Q: The target is an EfeO-type cupredoxin-like domain-containing protein from Methylocystis echinoides: MCDPAAASTTVVIEKFAFSPAEISAPVGARILFLNRDQAPHAVVGENVNGEVFHSQEHIEEDGTYSVELTTPGEIEFHCGVHSAMKGRITVSK

The starting antibody Fv, numbered sequentially along each chain, is: VH: QVQLQQSGAELVRPGTSVKMSCKAAGYTVEDLFLGWIKQRPGHGLEWIGDILLASGVANYNEKFKVKATLTADTSSVTAYMQLSSLTSEDSAIYYCTREEPYDKYYWGQGTLVTVSA VL: DIVMTQSPSSLAMSVGQKVTLSCKSSQSLYSSFHKGNKLAWYQQKPGQSPKMLVYFASKRFSGVPDRFIGSGSGTDFTLTISSVQAEDLADYFCQQDMRGRLTFGAGTKLELK

Predicted complex (target, then binder):
């Protein structure tokens, strides 16, 4: 039987895009960003009150960044290097 | 130096659609993000959205999500924007932009759209 | 949306005078990730497209003359033209890029006396 509190979602960074770009997950879930591009990328997440998380400066090829979702609501994220790379997380209670 | 080449001015009637283009020949397509910006006198500059040319993945300003449709043709290295259900409020200059890493932007020459009854 | 407020709306200056333009944002433009403020300044001459002058609040874009000086942090930013030249007659816009979703100030029109 799966433990819902251990659930995680992987976002693959490839071809200058996040996949999936739209995520729904509950508070306590973990998001794992995995870079499959040769180019380095980054992730910066923001809600209405400002920045709520950011990765290391460069997520290198095959590198990762993970974050736990602690606050319900909408988080918009983008690549800190290529700001047009965008995604969104809807965090449910 | 290659520049963004936008299509020519459009004179159109209310209730119709218009489609404009932005050609970025000479750039590699894999990291080519093209954006669109509206400029009306008295209303300043408004970001409409952007598109990754290689994939056709687009992001929209919610204000324009119904009005504008962004598409791309990878083989011709061209992005397109279609504006639907035109009104006089859509009369503006529309700029295409190219993003470089860390918030640098280059602009095309603009496409003037005039919506006249 | 982050609201960008510019002042003054217009001003007239003589060649050689120092000009200071103000831009204020409705929230901080500081990014801890970038360790800098995500604010740009643009120049738009009549009949032309906007051209970037400054990015990250204070970094001059390639080819921009030294007389254009960006400064400020947080919510308050300025563009200074240390000695106005005739070719500087233009509209000047500030722009934020905190989330890759751009908003712009309404602009300042610089006119020659």
């Amino acid at each position: 039987m799966c433990d819902p509190a251990a659930a995680s979602t992987t976002v693959v960074i490839e071809k200058f895009a996040f996949s999936p770009a739209e995520i729904s997950a509950p508070v306590g879930a973990r998001i794992l960003f995995l870079n499959r591009d040769q180019a380095p990328h980054a992730v910066v997440g923001e809600n209405v009150n400002g920045e709520v998380f950011h990765s290391q400066e460069h997520i290198e090829e095959d590198g990762t960044y993970s974050v736990e979702l602690t606050t319900p609501g909408e988080i918009e994220f983008h690549c800190g290097v290529h700001s047009a790379m965008k995604g969104r997380i809807t965090v449910s209670k | 130096q290659v520049q963004l080449q936008q299509s020519g001015a459009e004179l159109v009637r209310p209730g119709t659609s218009v489609k404009m283009s932005c050609k970025a020949a000479g750039y590699t397509v894999e990291d080519l993000f093209l954006g669109w910006i509206k400029q009306r006198p008295g209303h300043g500059l408004e970001w409409i959205g952007d598109i990754l040319l290689a994939s056709g993945v687009a992001n929209y300003n919610e204000k324009f999500k119904v009005k504008a449709t962004l598409t791309a043709d990878t083989s011709s290295v061209t992005a397109y924007m279609q504006l639907s259900s035109l009104t006089s409020e859509d009369s503006a200059i529309y700029y295409c932009t190219r993003e470089e890493p860390y918030d640098k932007y280059y602009w095309g020459q603009g496409t003037l759209v005039t919506v006249s009854a | 949306d982050i609201v960008m407020t510019q002042s003054p709306s217009s001003l007239a200056m003589s060649v050689g005078q120092k000009v200071t333009l103000s831009c204020k944002s409705s929230q901080s433009l500081y990014s801890s990730f970038h360790k800098g403020n995500k604010l740009a300044w643009y120049q738009q001459k009549p009949g032309q497209s906007p051209k970037m002058l400054v990015y990250f609040a204070s970094k001059r874009f390639s080819g921009v003359p030294d007389r254009f000086i960006g400064s400020g942090s947080g919510t308050d930013f300025t563009l200074t033209i240390s000695s106005v030249q005739a070719e500087d007659l233009a509209d000047y816009f500030c722009q934020q890029d905190m989330r890759g979703r751009l908003t712009f100030g309404a602009g300042t029109k610089l006119e020659l006396k």

A: All structures and binding outcomes here are computed rather than measured.

Q: Light Ser32 hydrogen-bonds to target Glu51, and light Met98 grazes target Glu46 and His78. Would light Ser32Lys with light Met98Lys help or hurt?

A: Help, by prediction, and this becomes the incumbent, the design that later mutations build on. Light Lys98 forms a salt bridge with target Glu46, while light Lys32 rests against target Glu51, bonding through its own backbone. Positive charge probably suits this acidic patch, though neither mutation is isolated.

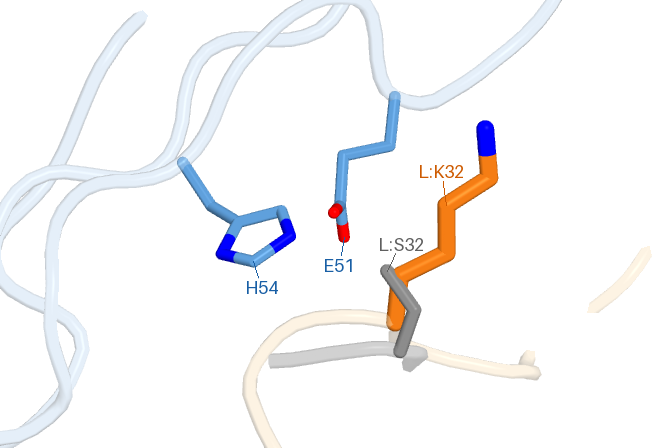
Light Ser32Lys, with the old side chain gray, the new one orange, and target Glu51 and His54 blue. Throughout, dashed lines are the polar contacts of just the one model drawn; only those that persist from model to model count as bonds in the text.

Q: Heavy Glu30 brushes target Phe16, and heavy Pro101 sits against target Val81. What would you expect from heavy Glu30Leu with heavy Pro101Tyr?

A: Expect much weaker binding, so the incumbent stays. Neither new residue holds a contact, and heavy Tyr102 loses its hydrogen bonds to target His58 and Val81. Proline's rigid ring may help shape CDR-H3.

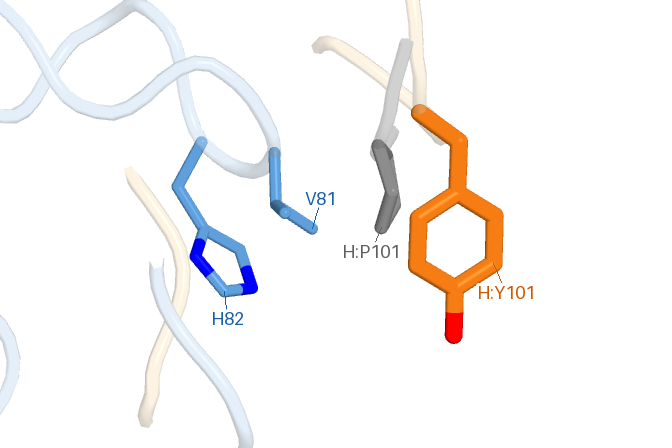
Heavy Pro101Tyr beside target Val81 and His82.

Q: Heavy Phe33 contacts target Phe16, Ala84 and Met85, while light Phe33 covers target Ala42, Val44, His54, Glu57 and Gly80. Does Phe33Leu in both chains lose affinity?

A: Yes, predicted affinity falls sharply. No reliable pose emerges, so contacts cannot explain it. Leucine may be too small to replace one or both rings.

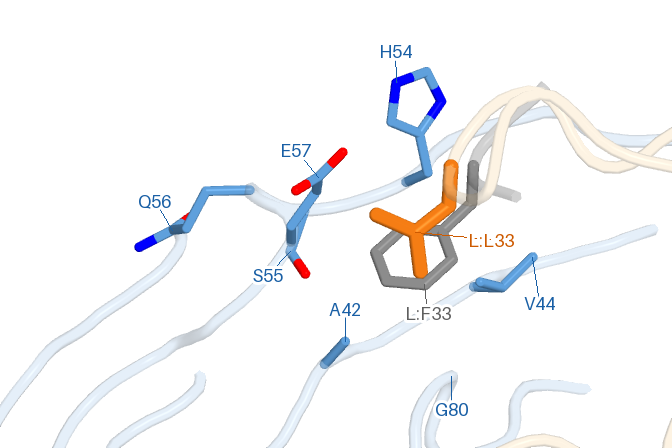
Light Phe33Leu among target Ala42, Val44, His54 and Glu57.

Q: Heavy Leu52 touches target Phe16, and the backbone of light Gly100 bonds to target Lys86. Is binding preserved, improved or reduced following heavy Leu52Phe and light Gly100Ser?

A: Preserved, as modelled, and the incumbent stays. Heavy Phe52 also reaches target Lys15, and light Ser100 adds a hydrogen bond to target Glu76. Losses elsewhere, including heavy Pro101's contact with target Val81, may offset the gains.

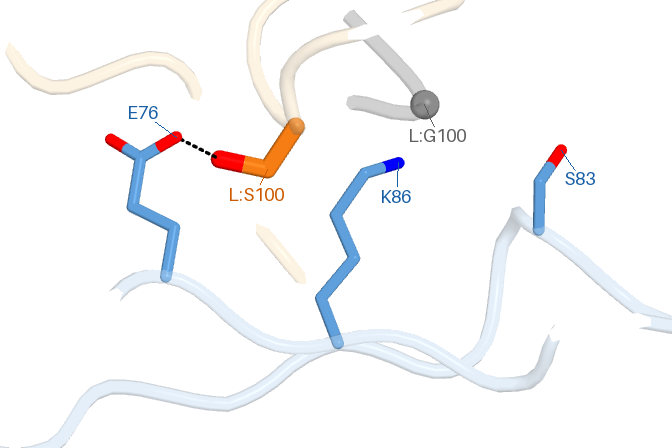
Light Gly100Ser near target Glu76, Ser83 and Lys86.

Q: Heavy Asp31 lies against target Phe16, and heavy Glu99 hydrogen-bonds to target Ser83 and Ala84. Would heavy Asp31Ile with heavy Glu99Lys help or hurt?

A: Hurt badly, by prediction. Heavy Ile31 keeps its contact, and heavy Lys99 still reaches target Ser83, but the bonds to the target backbone there vanish. A carboxylate can accept hydrogen bonds from backbone amides and lysine cannot, which may explain the drop.

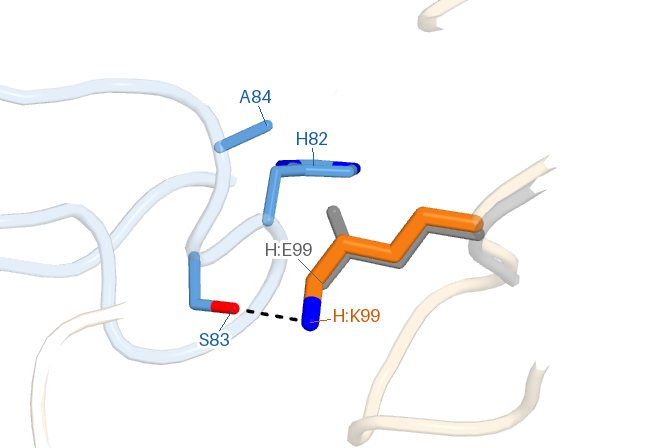
Heavy Glu99Lys beside target His82, Ser83 and Ala84.

Q: Heavy Glu30 skims target Phe16, which heavy Phe33 packs against. What would you expect from heavy Glu30Leu with heavy Phe33Tyr?

A: Expect roughly unchanged binding, so neither is kept. Heavy Leu30 finds no lasting contact. Heavy Tyr33 bonds to the backbone of target Phe16 and retains the ring's packing, which probably preserves the fit.

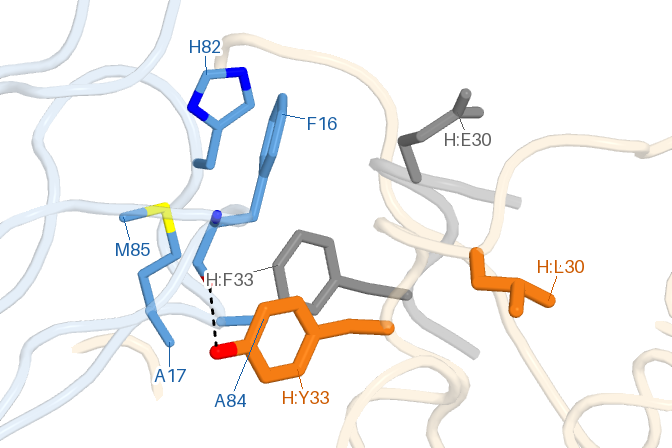
Heavy Phe33Tyr and Glu30Leu with target Phe16, Ala84 and Met85.

Q: Heavy Pro101 meets target Val81, and light Phe33 covers the patch around target Val44. Does heavy Pro101Asp with light Phe33Tyr lose affinity?

A: Yes, predicted affinity drops. Light Tyr33 keeps the packing and bonds to the backbone of target Glu57, but heavy Asp101 has no stable contact. Losing proline or partly burying a hydroxyl could be the cost.

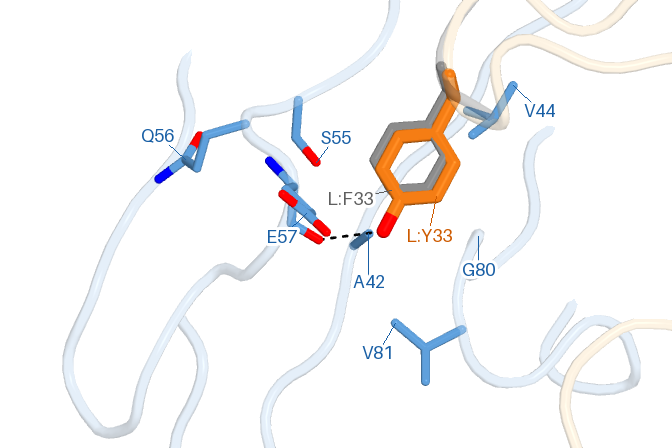
Light Phe33Tyr near target Val44, Glu57 and Gly80.

Q: Heavy Tyr102 hydrogen-bonds to target His58 and Val81, and light Arg101 pairs with target Glu76. Is binding preserved, improved or reduced following heavy Tyr102Arg and light Arg101Leu?

A: Reduced, in the prediction. Heavy Arg102 trades the tyrosine's contacts for a salt bridge with target Glu57. Light Leu101 cannot pair with an acid, and light Arg99 loses its bridge to target Glu46. The losses apparently outweigh the gain.

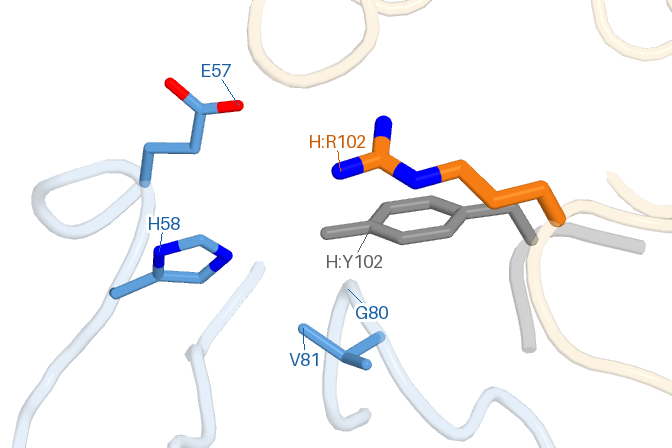
Heavy Tyr102Arg beside target Glu57, His58 and Val81.

Q: Heavy Leu52 touches target Phe16, while heavy Val57 has no consistent partner. Would heavy Leu52Thr with heavy Val57Arg help or hurt?

A: Help, as modelled, and this becomes the incumbent. Heavy Thr52 still touches target Phe16. Heavy Arg57 lies along target Ala17 and hydrogen-bonds to target Ser19 and the Phe18 backbone. Heavy Phe33, Trp47 and Asp50 also gain packing, so the benefit could come from arginine's reach or from a closer fit around the smaller threonine.

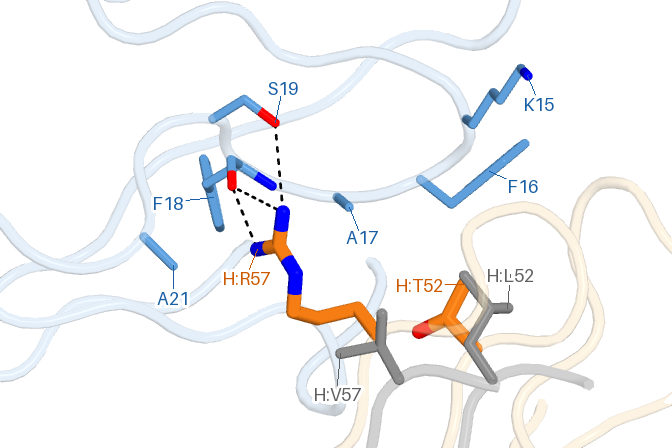
Heavy Val57Arg and Leu52Thr along target Phe16, Ala17, Phe18 and Ser19.

Q: Heavy Arg57 now holds that target strand, and heavy Tyr102 packs against target Val81 with a bond between their backbones. What would you expect from heavy Arg57Ile with heavy Tyr102Val?

A: Expect much weaker binding. Heavy Ile57 scarcely reaches the strand, and heavy Val102 touches target Val81 without the backbone bond. Heavy Glu99 also loses packing against target Ser83, suggesting that CDR-H3 sits less well.

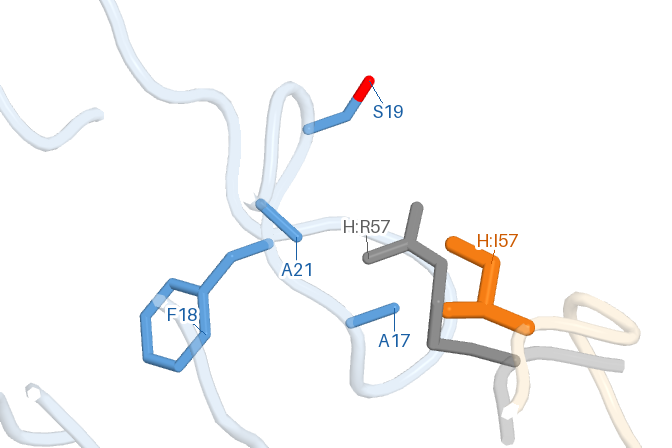
Heavy Arg57Ile beside target Ala17, Phe18 and Ser19.

Q: With heavy Arg57 on that strand and light Lys32 against target Glu51, does reverting both, through heavy Arg57Val and light Lys32Ser, lose affinity?

A: No, predicted affinity is about the same, and the incumbent stays. Heavy Val57 loses the strand's hydrogen bonds, while light Ser32 bonds to target Glu51. This hints that the retained heavy Thr52 and light Lys98 matter more, though neither is tested alone.

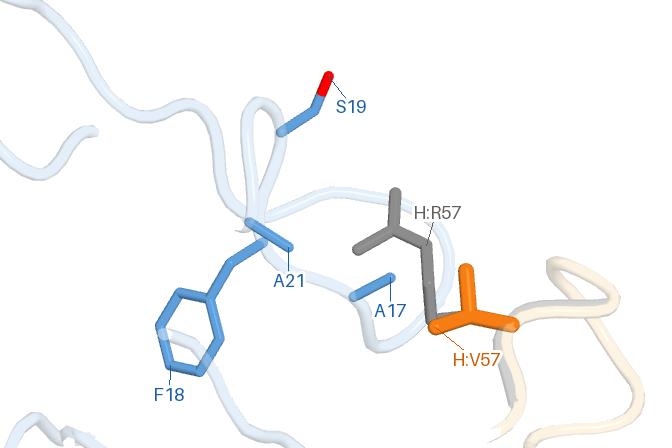
Heavy Arg57Val near target Ala17, Phe18 and Ser19.

Q: Heavy Pro101 and Tyr102 both rest on target Val81. Is binding preserved, improved or reduced following heavy Pro101Arg and heavy Tyr102Pro?

A: Greatly reduced, by prediction. Both positions disengage, and heavy Glu99 loses part of its hold on target Ser83. Proline lacks an amide hydrogen and restricts the backbone, so moving it along probably disrupts the loop.

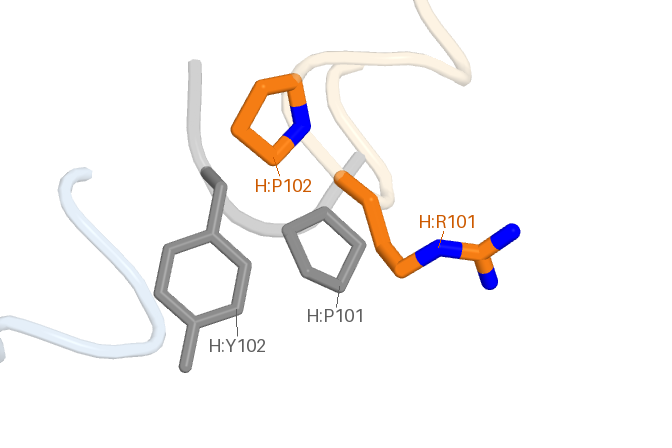
Heavy Tyr102Pro and Pro101Arg, with the old binder laid onto the new pose and no target residue close enough to draw.

Q: Heavy Asp31 touches target Phe16, and light Phe33 spans the patch around target Val44. Would heavy Asp31Glu with light Phe33Ser help or hurt?

A: Hurt severely, as modelled. Heavy Glu31 adds a hydrogen bond to target His82, but light Ser33 touches only target His54. Losing the broad aromatic surface is the likelier cause.

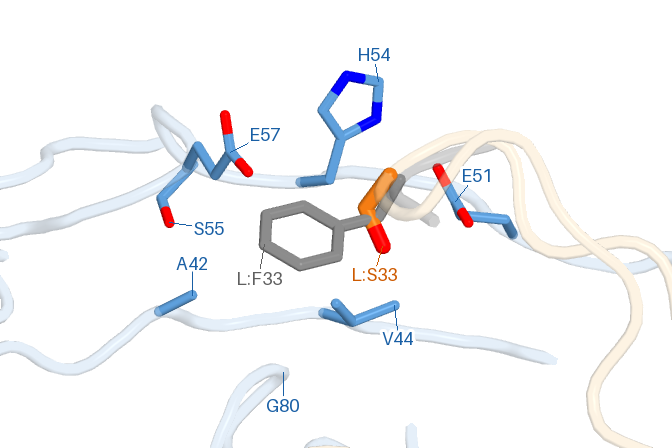
Light Phe33Ser among target Ala42, Val44, His54 and Gly80.

Q: Heavy Glu30 still grazes target Phe16, and heavy Phe33 now contacts target Phe16, His82, Ala84 and Met85. What would you expect from heavy Glu30Leu with heavy Phe33Tyr on this incumbent?

A: Expect much weaker binding, although the same pair is neutral in the earlier background. The contacts are essentially unchanged and do not explain it. Perhaps the altered CDR-H2 leaves less room for the hydroxyl, which here makes no bond to target Phe16.

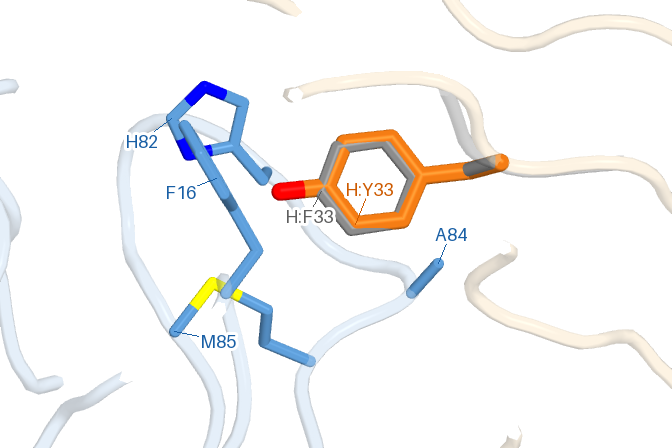
Heavy Phe33Tyr among target Phe16, His82, Ala84 and Met85.

Q: Heavy Phe33 occupies that same site, and light Phe33 covers target Val44 and its neighbours. Does heavy Phe33Gln with light Phe33Trp lose affinity?

A: Yes, computed affinity falls. Light Trp33 adds packing on target Val81 and bonds to the backbone of target Ser55 and Gln56, but heavy Gln33 retains only target Ala84. A flexible polar side chain probably suits that largely hydrophobic site poorly.

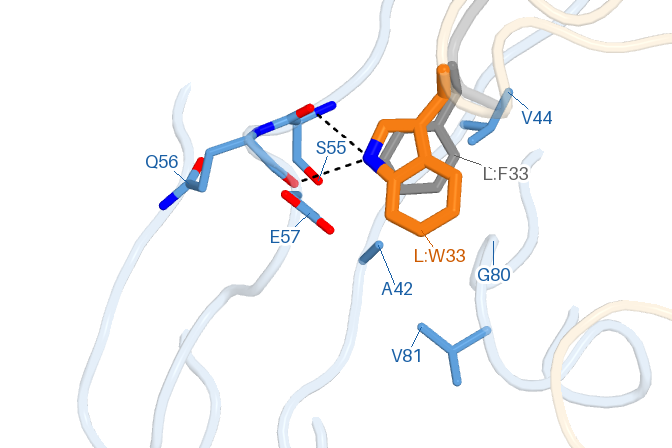
Light Phe33Trp near target Val44, Ser55, Gln56 and Val81.

Q: Heavy Pro101 still meets target Val81, and light Phe33 the target's Val44 patch. Is binding preserved, improved or reduced following heavy Pro101Asp and light Phe33Tyr on this incumbent?

A: Reduced again, by prediction. Heavy Asp101 now keeps the packing and hydrogen-bonds to target His82, while light Tyr33 bonds to the backbone of target Glu57. The contacts offer no clear explanation, but new hydrogen bonds may not repay the cost of stripping water from polar groups.

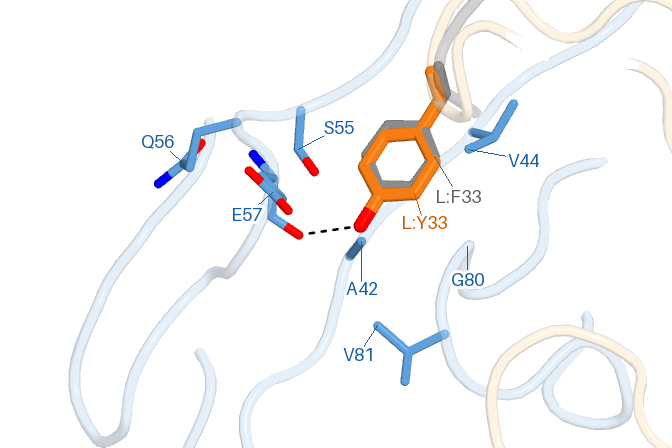
Light Phe33Tyr beside target Ala42, Val44 and Glu57.

Q: Which design is best overall?

A: The incumbent carrying light Ser32Lys, light Met98Lys, heavy Leu52Thr and heavy Val57Arg, predicted to bind far better than the start: VH: QVQLQQSGAELVRPGTSVKMSCKAAGYTVEDLFLGWIKQRPGHGLEWIGDITLASGRANYNEKFKVKATLTADTSSVTAYMQLSSLTSEDSAIYYCTREEPYDKYYWGQGTLVTVSA VL: DIVMTQSPSSLAMSVGQKVTLSCKSSQSLYSKFHKGNKLAWYQQKPGQSPKMLVYFASKRFSGVPDRFIGSGSGTDFTLTISSVQAEDLADYFCQQDKRGRLTFGAGTKLELK

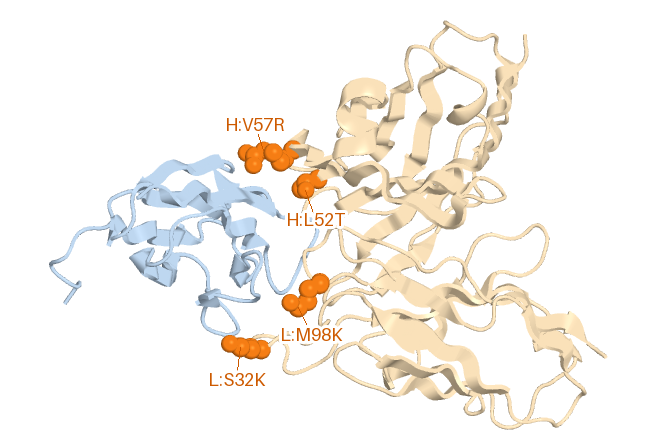
The final complex, with the target pale blue, the binder pale orange and side chains that differ from the start as orange spheres.

Q: What does this target want from a binder?

A: The predictions favor phenylalanine at heavy 33, against target Phe16, Ala84 and Met85, and at light 33, over target Ala42, Val44 and His54. In CDR-H3 they favor acidic heavy Glu99 bonding to target Ser83 and Ala84, with rigid heavy Pro101 and aromatic heavy Tyr102 on target Val81.

They also favor complementary charges: light Lys98, Arg99 and Arg101 facing target Glu46 and Glu76, and heavy Asp50 facing target Lys86. The small heavy Thr52 appears to suit target Phe16, while heavy 57 and light 32 allow some variation.

Because the mutations come in pairs, individual roles remain inferences. Still, the predictions argue against shrinking either phenylalanine, reversing the charge at heavy 99 or replacing heavy Pro101 and Tyr102. They also warn against assuming that an added hydrogen bond helps, or that a tolerated mutation stays tolerated once its neighbours change.